The surface that the binder covers on this bacterial nucleotidyltransferase domain is mostly greasy, built from prolines, phenylalanines, leucine, isoleucine and valine, with a polar, acidic patch along one side. The binder is a nanobody, a single antibody domain that reaches its target mainly through three loops, CDR1 to CDR3. Every structure and every outcome described here is computed, not measured.

Target sequence: MVESCATKTRTARRWPLIGRRLPPDVSAALKDLKGALSRLYGERLRGVYLYGSYARGDYTADSDVDVLIVLEGPVRPGEEIGRYNDIVSDICLKYDLLISTLPVAEETFQKGPRSFFEPVRREAVLL

Starting nanobody: EVQLVESGGGLVQAGGSLRLSCVASGITYGLLFMAWYRQPPGNERDWVATILNSYIYYADSVKGRFTVSRDNAKNTLYLQMNSLEPEDTATYYCWDVDDEIWGQGTLVTVSS

Predicted starting complex, target first:
Amino acid sequence: MVESCATKTRTARRWPLIGRRLPPDVSAALKDLKGALSRLYGERLRGVYLYGSYARGDYTADSDVDVLIVLEGPVRPGEEIGRYNDIVSDICLKYDLLISTLPVAEETFQKGPRSFFEPVRREAVLL
Amino acid sequence: EVQLVESGGGLVQAGGSLRLSCVASGITYGLLFMAWYRQPPGNERDWVATILNSYIYYADSVKGRFTVSRDNAKNTLYLQMNSLEPEDTATYYCWDVDDEIWGQGTLVTVSS
């Protein structure tokens, strides 16, 4: 199952604090990813969030860079992956990283405490 | 088309253990973006655990007692439930993020 380069994405976390602790290549890759997704989706892109070990700061060399891609409207994950997979693959190759993505509808991401995403929203960092 | 089938529920005495299974088919992300929920009798569904890529998050009420695992070769998500309490009595469901599809559920009854 392909989500990224091989596998490869609230109280919101403050980006400047966590972003300054990221390895430079990870930080550069995330900036490139955000820019490319913004060009691809325009206003449909509602947010790009870093979560997991890189958001918490406890990553290892084997950790994926985990990214949520929040989009307006209905999301069919296979269709969205097909739209951006080349972008993610190119960035993974350029920076020698494993980026794991999950595209998700904004309404699904914003559901309350019983939501699938509630535990992630506490650690996620808006890019 | 996503299909999720839970099994492994039953009657168990307090302090006992059960292992639930969720066999999945048709899911876009494999077993990477899934959850366990439970619905106690007469109550709404409660969150139990979220699987998000390599990370597993647990509700405080089950942390340390329940463990999620997966077997990708069998397309099966597991919930190992230890030190069961009567308050764990519920129908347990797996859930997939792809189409927001629920399984039919498996009943766990914990007797005191």
């Amino acid at each position: 199952m392909v989500e990224s380069c091989a596998t490869k994405t609230r109280t919101a976390r403050r980006w400047p604090l966590i972003g300054r602790r990221l390895p430079p290549d990870v930080s550069a890759a995330l900036k490139d990813l955000k820019g490319a997704l913004s060009r691809l989706y325009g206003e449909r892109l509602r947010g790009v969030y870093l979560y997991g070990s890189y958001a918490r700061g406890d990553y290892t060399a084997d950790s994926d860079v985990d990214v949520l891609i929040v989009l307006e409207g209905p999301v069919r994950p296979g269709e969205e992956i097909g739209r951006y997979n080349d972008i993610v693959s190119d960035i993974c190759l350029k920076y020698d990283l494993l980026i794991s993505t999950l595209p998700v509808a904004e309404e699904t991401f914003q559901k309350g405490p019983r939501s699938f995403f509630e535990p992630v929203r506490r650690e996620a960092v808006l890019l | 088309e996503v299909q999720l089938v839970e099994s492994g529920g039953g009657l168990v005495q307090a302090g006992g253990s059960l292992r639930l299974s969720c066999v999945a088919s048709g899911i876009t992300y494999g077993l990477l973006f899934m959850a366990w929920y439970r619905q106690p009798p007469g109550n709404e569904r409660d969150w139990v655990a979220t699987i998000l890529n390599s990370y597993i998050y647990y509700a405080d009420s089950v942390k340390g007692r329940f463990t999620v695992s997966r077997d990708n070769a069998k397309n099966t998500l597991y919930l190992q439930m230890n030190s069961l309490e009567p308050e764990d009595t519920a129908t347990y469901y797996c859930w997939d993020v792809d189409d927001e599809i629920w399984g039919q559920g498996t009943l766990v009854t914990v007797s005191s």

Residues are numbered sequentially along each chain. On the target, F116 sits at the heart of the greasy area, with L102, P77, P113, P119 and V120 around it, while D64, D66 and S100 form the polar patch. In the starting design, binder residues L52, T50, W95 and V97 gather on F116, N53 hydrogen-bonds to the polar patch, and Y57 reaches P119, V120 and E123. This is the first working design.

## Variant 1: T28V, Y55S, Y57L

T28, in CDR1, lies only loosely against the target's M1 and G78. In CDR2, Y55 packs against G52 and hydrogen-bonds to S53 and D66, while Y57 packs on P119, V120 and E123 and hydrogen-bonds to E123. If T28V, Y55S and Y57L are introduced together, binding to the target is predicted to weaken, and the working design stays as it was. The model finds no reliable placement for the new side chains, so the loss cannot be assigned to any one of them.

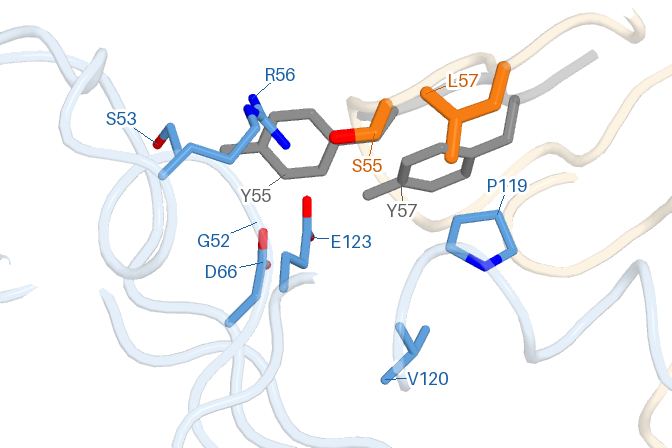
Close-up of Y55S and Y57L, with the old side chains gray, the new ones orange and target residues including D66, P119 and E123 blue. Throughout, dashed lines are the polar contacts of just the one model drawn; the text goes by what most predictions agree on, which may be fewer bonds.

## Variant 2: W95Y

W95, in CDR3, packs on the target's F116. The predicted standing of W95Y against the working design is a match, and the working design is kept. Y95 leans on P113 instead of F116. Around it, F33 gains V104 and F117, while Y29 loses I81, L52 loses F116 and N53 loses its hydrogen bond to D66. Tyrosine is still a large aromatic residue, which probably explains why the swap is tolerated.

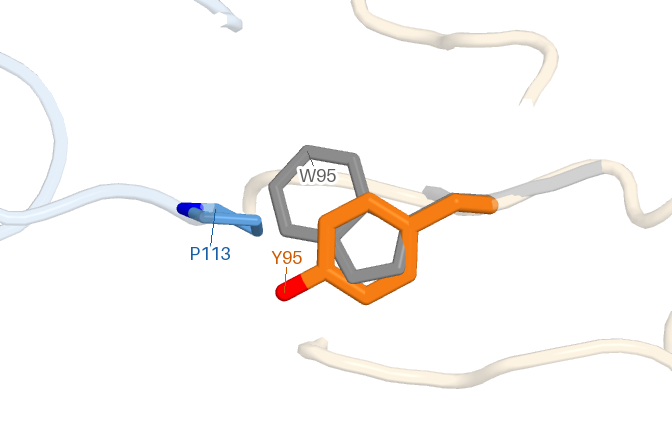
Close-up of W95Y, the old binder laid onto the new pose, with target residue P113.

## Variant 3: L52D

L52, in CDR2, packs on the target's Y51, F116 and V120. Per the model, L52D probably lowers affinity for the target, and by a large margin, so the working design is unchanged. No dependable pose emerges for D52. The likely reason is charge: aspartate is a poor match for the nonpolar side chains that leucine was covering.

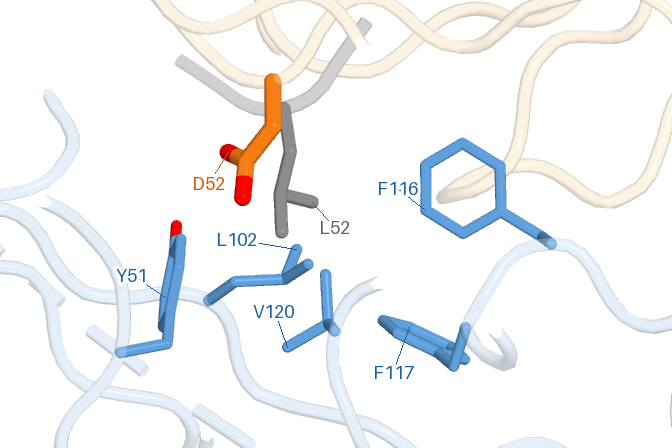
Close-up of L52D, the variant laid onto the earlier design's pose, with target residues Y51, L102, F116, F117 and V120.

## Variant 4: Y55L, D98H

Y55 packs on the target's G52 and hydrogen-bonds to S53 and D66. D98, in CDR3, packs on P77. The predicted consequence of Y55L with D98H for complex formation is a gain, and this pair is carried forward into the working design. L55 now packs on Y51, and H98 stays on P77. Elsewhere L52 lets go of V120, and N53 loses its hydrogen bond to D66. The contacts thin out rather than grow, so they do not explain the improvement, and the two substitutions cannot be separated.

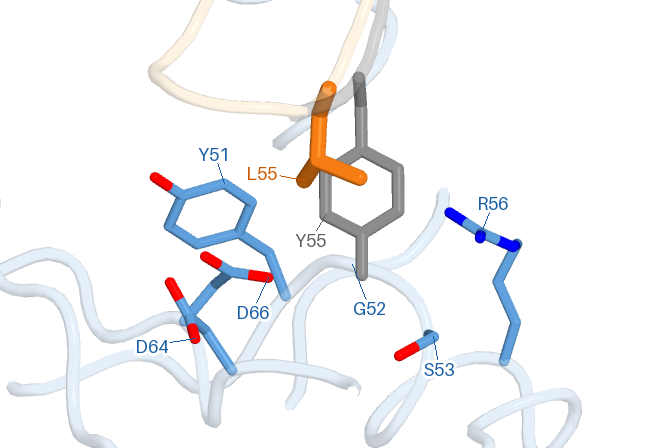
Close-up of Y55L, with target residues including Y51, G52, S53 and D66.

## Variant 5: Y57R, H98F

Y57 still packs on the target's P119, V120 and E123 and hydrogen-bonds to E123, and H98 rests on P77. A note on Y57R with H98F: the pair is predicted to weaken affinity for the target severely, and the working design stands. Neither new side chain can be placed with confidence. Arginine and E123 carry opposite charges, but in this pairing that attraction does not secure a stable complex in the model.

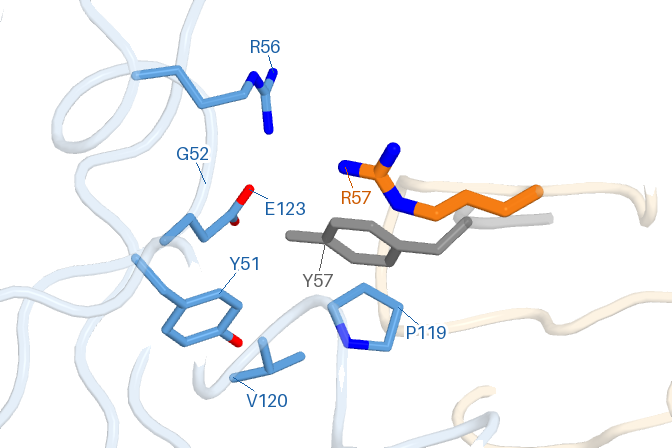
Close-up of Y57R, with target residues including P119, V120 and E123.

## Variant 6: F33W, L52M, Y57K

F33, in CDR1, packs on the target's L102. L52 packs on Y51 and F116, and Y57 on P119, V120 and E123, with its hydrogen bond to E123. If F33W, L52M and Y57K are introduced together, binding is predicted to weaken greatly, and the working design does not change. The predicted complex is too uncertain to show what the new residues touch, and nothing here tells which of them does the damage.

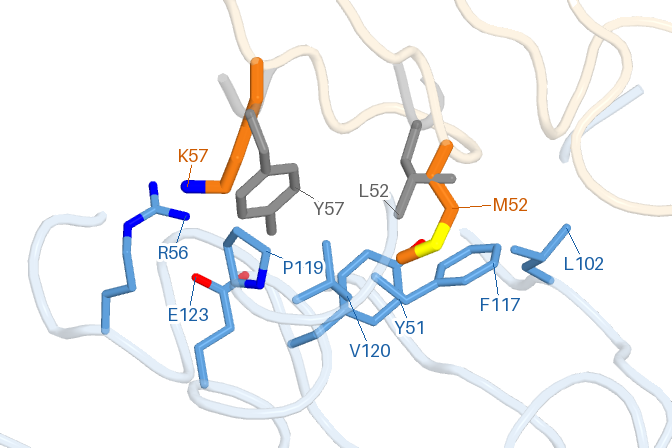
Close-up of Y57K and L52M, with target residues including Y51, F117, P119 and E123.

## Variant 7: Y57A

Y57 makes the same contacts as before, with P119, V120 and E123 on the target. Set against the working design, Y57A is predicted to outperform it, and it is carried forward. A57 keeps only P119, giving up the hydrogen bond to E123. In return, N53 and S54 both hydrogen-bond to D66, and L55 reaches P119. This is a single substitution, so the predicted gain belongs to it. The small alanine probably gives the neighboring CDR2 residues room to settle.

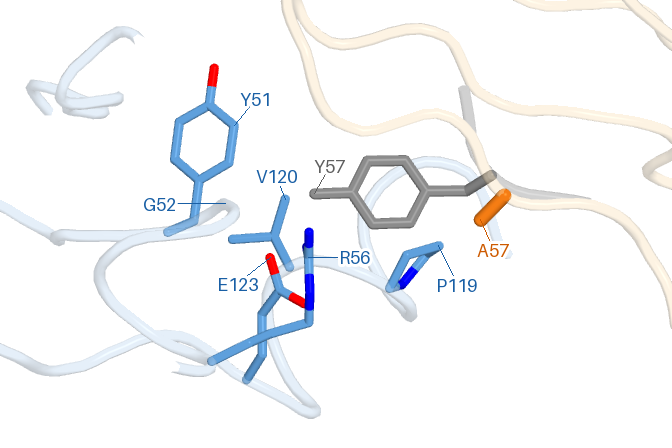
Close-up of Y57A, with target residues including P119, V120 and E123.

## Variant 8: N53L, H98R

N53, in CDR2, hydrogen-bonds to the target's D64, D66 and S100. H98 packs on P77 and L102. Per the model, N53L with H98R probably lowers affinity for the target, again by a wide margin, and the working design is retained. No trustworthy pose is available. Leucine's side chain cannot hydrogen-bond and arginine adds charge, but which change matters more is left open.

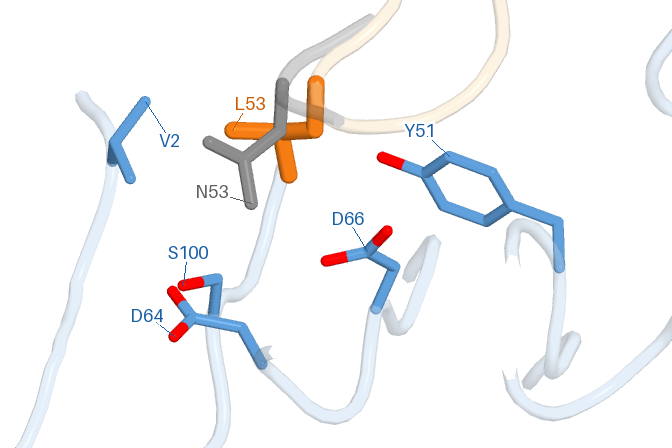
Close-up of N53L, with target residues including D64, D66 and S100.

## Variant 9: T50G, L52R, H98N

T50, in CDR2, hydrogen-bonds to the backbone of the target's F116 and packs on its ring. L52 packs on Y51, F116 and F117, and H98 on P77 and L102. The predicted consequence of T50G, L52R and H98N for complex formation is a heavy loss, so the working design remains. The new contacts cannot be read. Arginine, like the aspartate of L52D, puts charge against a greasy surface, which is a likely contributor, though its share is unknown.

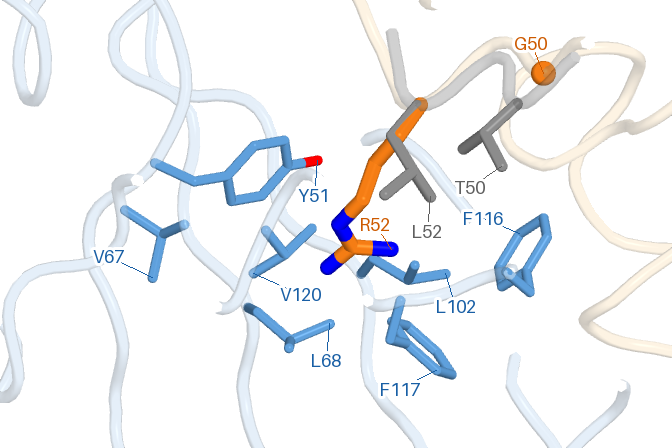
Close-up of L52R and T50G, the variant laid onto the earlier design's pose, with target residues including Y51, L102, F116 and F117.

## Variant 10: F33G, N53P, L55Y

F33 packs on the target's L102. N53 hydrogen-bonds to D64, D66 and S100, and L55 packs on Y51, P119 and E123. A note on F33G, N53P and L55Y: together they are predicted to improve affinity for the target by a large margin, and all three enter the working design. G33 only grazes F116, P53 packs on L102, and Y55 covers Y51, G52 and V120. L32 gains P77, L52 gains L102 and S54 gains D64, while V97 loses L102. Nonpolar P53 and L52 now cover the L102 that F33 left, which may help, but no single substitution can take the credit.

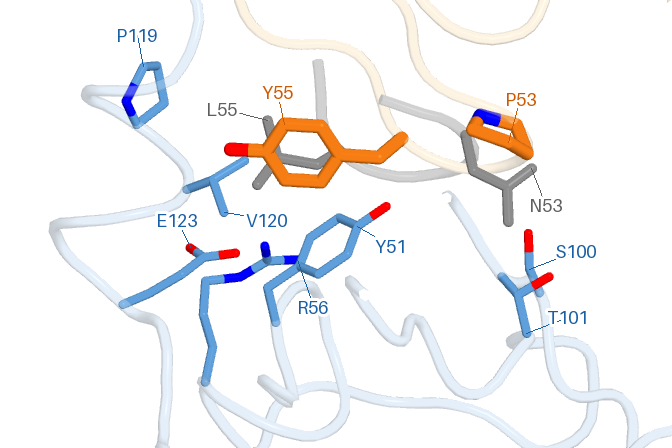
Close-up of L55Y and N53P, with target residues including Y51, S100, P119 and V120.

## Variant 11: G33T

G33 makes only marginal contact with the target's F116. If G33T is introduced, binding is predicted to weaken sharply, and the working design holds. T33 does pack on L102, and Y55 gains a hydrogen bond to E123. However, H98 loses its hydrogen bond to the backbone of P103, and E100 no longer packs on T108. Threonine is bulkier than glycine, and that extra size probably disturbs the fit of the neighboring loops.

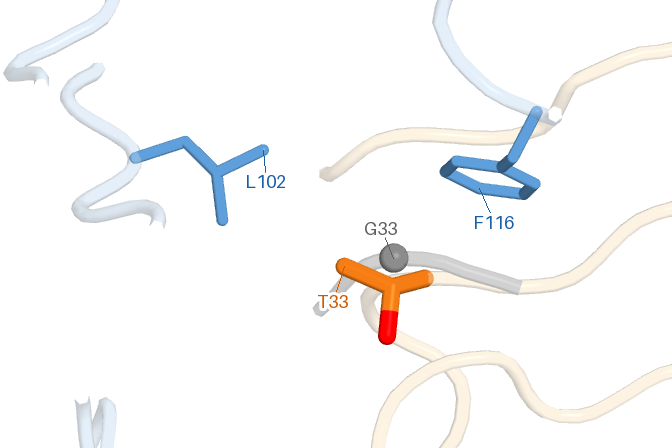
Close-up of G33T, with target residues L102 and F116.

## Variant 12: Y29F, T50S, L52F

Y29, in CDR1, packs on the target's P77 and G78. T50 hydrogen-bonds to the backbone of F116 and packs on it, and L52 packs on Y51, L102 and F116. Set against the working design, Y29F, T50S and L52F together are predicted to underperform it, and it is kept. Yet F29 adds I81, S50 preserves both of T50's interactions, and F52 adds F117 and V120. Y55 trades V120 for a hydrogen bond to E123. The contacts do not account for the loss.

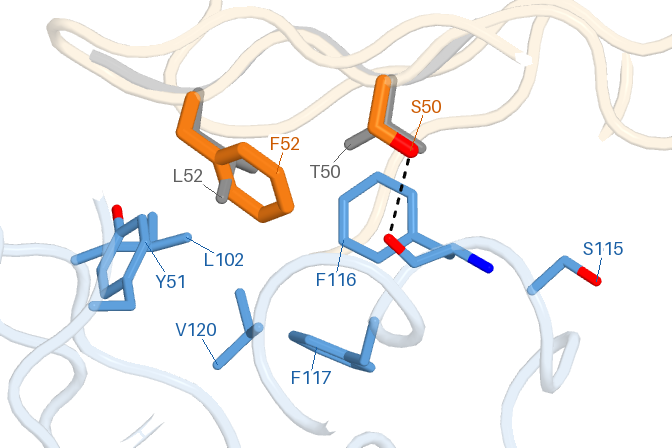
Close-up of L52F and T50S, with target residues including Y51, L102, F116 and F117.

## Variant 13: L32M

L32, in CDR1, packs on the target's P77. Per the model, L32M probably does not alter affinity for the target, and the working design is left as it is. M32 keeps P77 and adds I81 and L102. Both side chains are nonpolar and similar in size, which likely makes them interchangeable here.

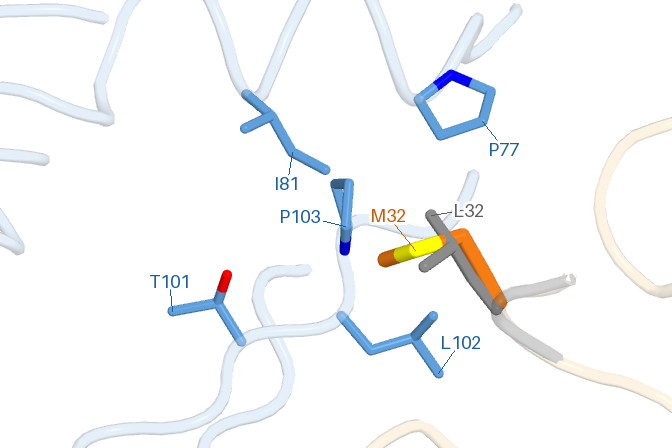
Close-up of L32M, with target residues P77, I81, T101, L102 and P103.

## Variant 14: G33R, P53N, H98S

G33 grazes the target's F116, and P53 packs on L102. H98 packs on P77 and hydrogen-bonds to the backbone of P103. The predicted consequence of G33R, P53N and H98S for complex formation is a severe loss, and the working design stands. R33 hydrogen-bonds to the backbone of T101 and packs on L102, but N53 and S98 make only faint contact. Y55 shifts onto P119 and E123, L32 loses P77, and S54 loses both D64 and D66. Arginine's bulk at position 33 may contribute, in keeping with G33T, but the three changes are not separated.

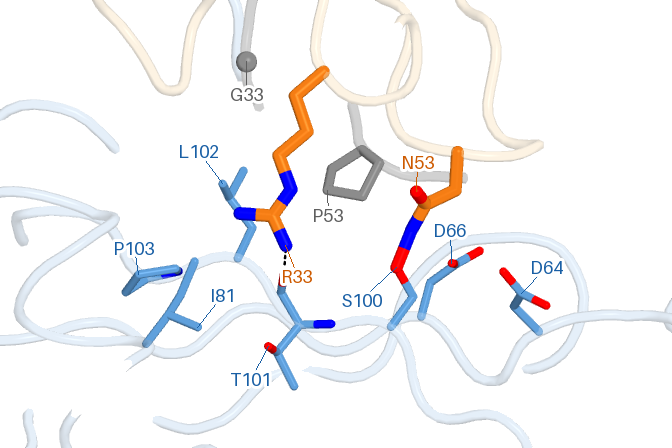
Close-up of P53N and G33R, with target residues including D64, D66, T101 and L102.

## Variant 15: S54T, H98N

S54, in CDR2, packs on the target's D64 and hydrogen-bonds to D66. H98 packs on P77 and hydrogen-bonds to the backbone of P103. A note on S54T with H98N: the pair is predicted to weaken affinity for the target, and the working design is unchanged. T54 keeps its old contacts and adds S100, and N98 keeps both of histidine's. L32 even gains L102, and Y55 gains P119. Nothing in these contacts explains the decline.

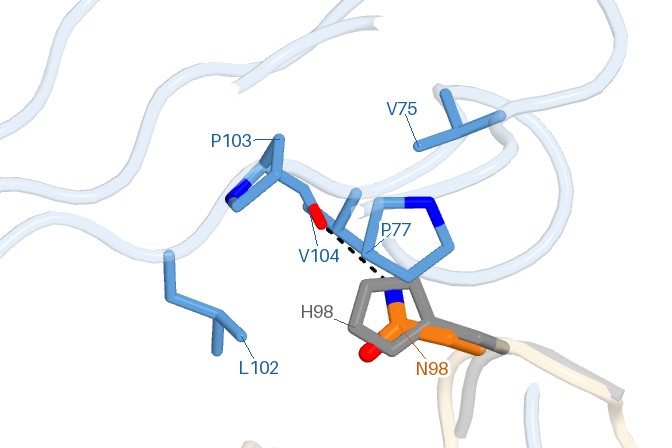
Close-up of H98N, with target residues V75, P77, L102, P103 and V104.

## Variant 16: L52I, Y55W, W95Y

L52 packs on the target's Y51, L102 and F116, Y55 on Y51, G52 and V120, and W95 on P113 and F116. If L52I, Y55W and W95Y are introduced together, binding is predicted to weaken greatly, and the working design stays. I52 and Y95 repeat the contacts of the residues they replace, and W55 swaps G52 for P119 and a hydrogen bond to E123. Away from these sites, Y37 loses its hold on P113, and S54 moves its hydrogen bond from D66 to D64. The loss at P113 may matter, but the cause stays uncertain.

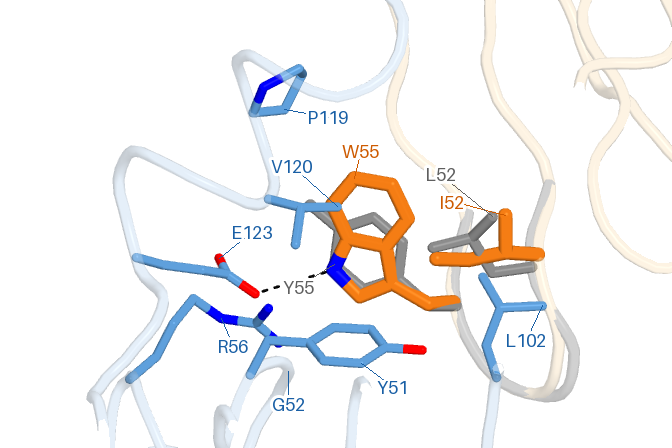
Close-up of Y55W and L52I, with target residues including Y51, G52, P119 and E123.

## The best design and what this target wants

The best design overall is the one reached with F33G, N53P and L55Y. It differs from the starting nanobody by F33G, N53P, Y57A and D98H, since position 55 has returned to tyrosine, and it is predicted to bind far better than the start.

Final design: EVQLVESGGGLVQAGGSLRLSCVASGITYGLLGMAWYRQPPGNERDWVATILPSYIAYADSVKGRFTVSRDNAKNTLYLQMNSLEPEDTATYYCWDVHDEIWGQGTLVTVSS

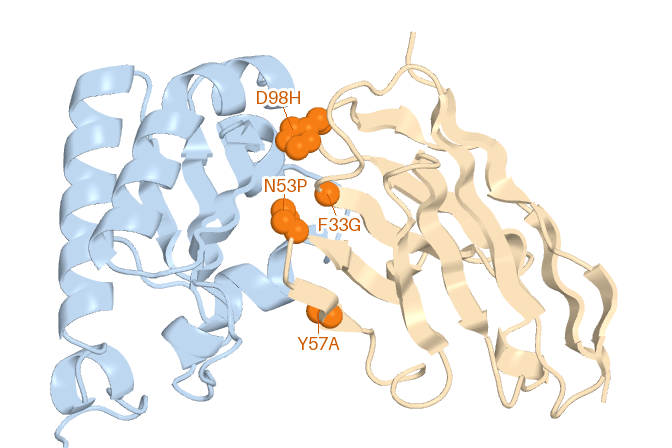
The whole final complex, with the target pale blue, the binder pale orange and the side chains that differ from the start shown as orange spheres.

The predictions favor a binder that settles a nonpolar CDR2 over the target's Y51, L102 and F116. Position 52 wants leucine: aspartate alone is strongly disfavored, and arginine, methionine, phenylalanine and isoleucine appear only in sets that lose. Threonine at 50 suits the backbone of F116, and serine can make the same hydrogen bond, though its set scores no gain.

Small residues do well at two places. Alanine at 57 is favored over tyrosine in a direct comparison. Glycine at 33 is strongly favored over threonine in the final setting, though phenylalanine served there in earlier designs. Proline at 53 and tyrosine at 55 belong to the best combination, but neither is proven alone. S54 supplies a polar contact to D64 and D66.

In CDR3, a large aromatic at 95 suits F116 and P113, and tryptophan and tyrosine were equivalent in the starting design. Histidine at 98 is the safest choice, because every replacement tried falls in a losing set, though never by itself. In CDR1, leucine or methionine at 32 serves equally well.

What to avoid is charge at position 52, and added bulk at 33 once the rest of the final design is in place. Contacts alone are also a poor guide: several variants keep or extend them and are still predicted to bind less well.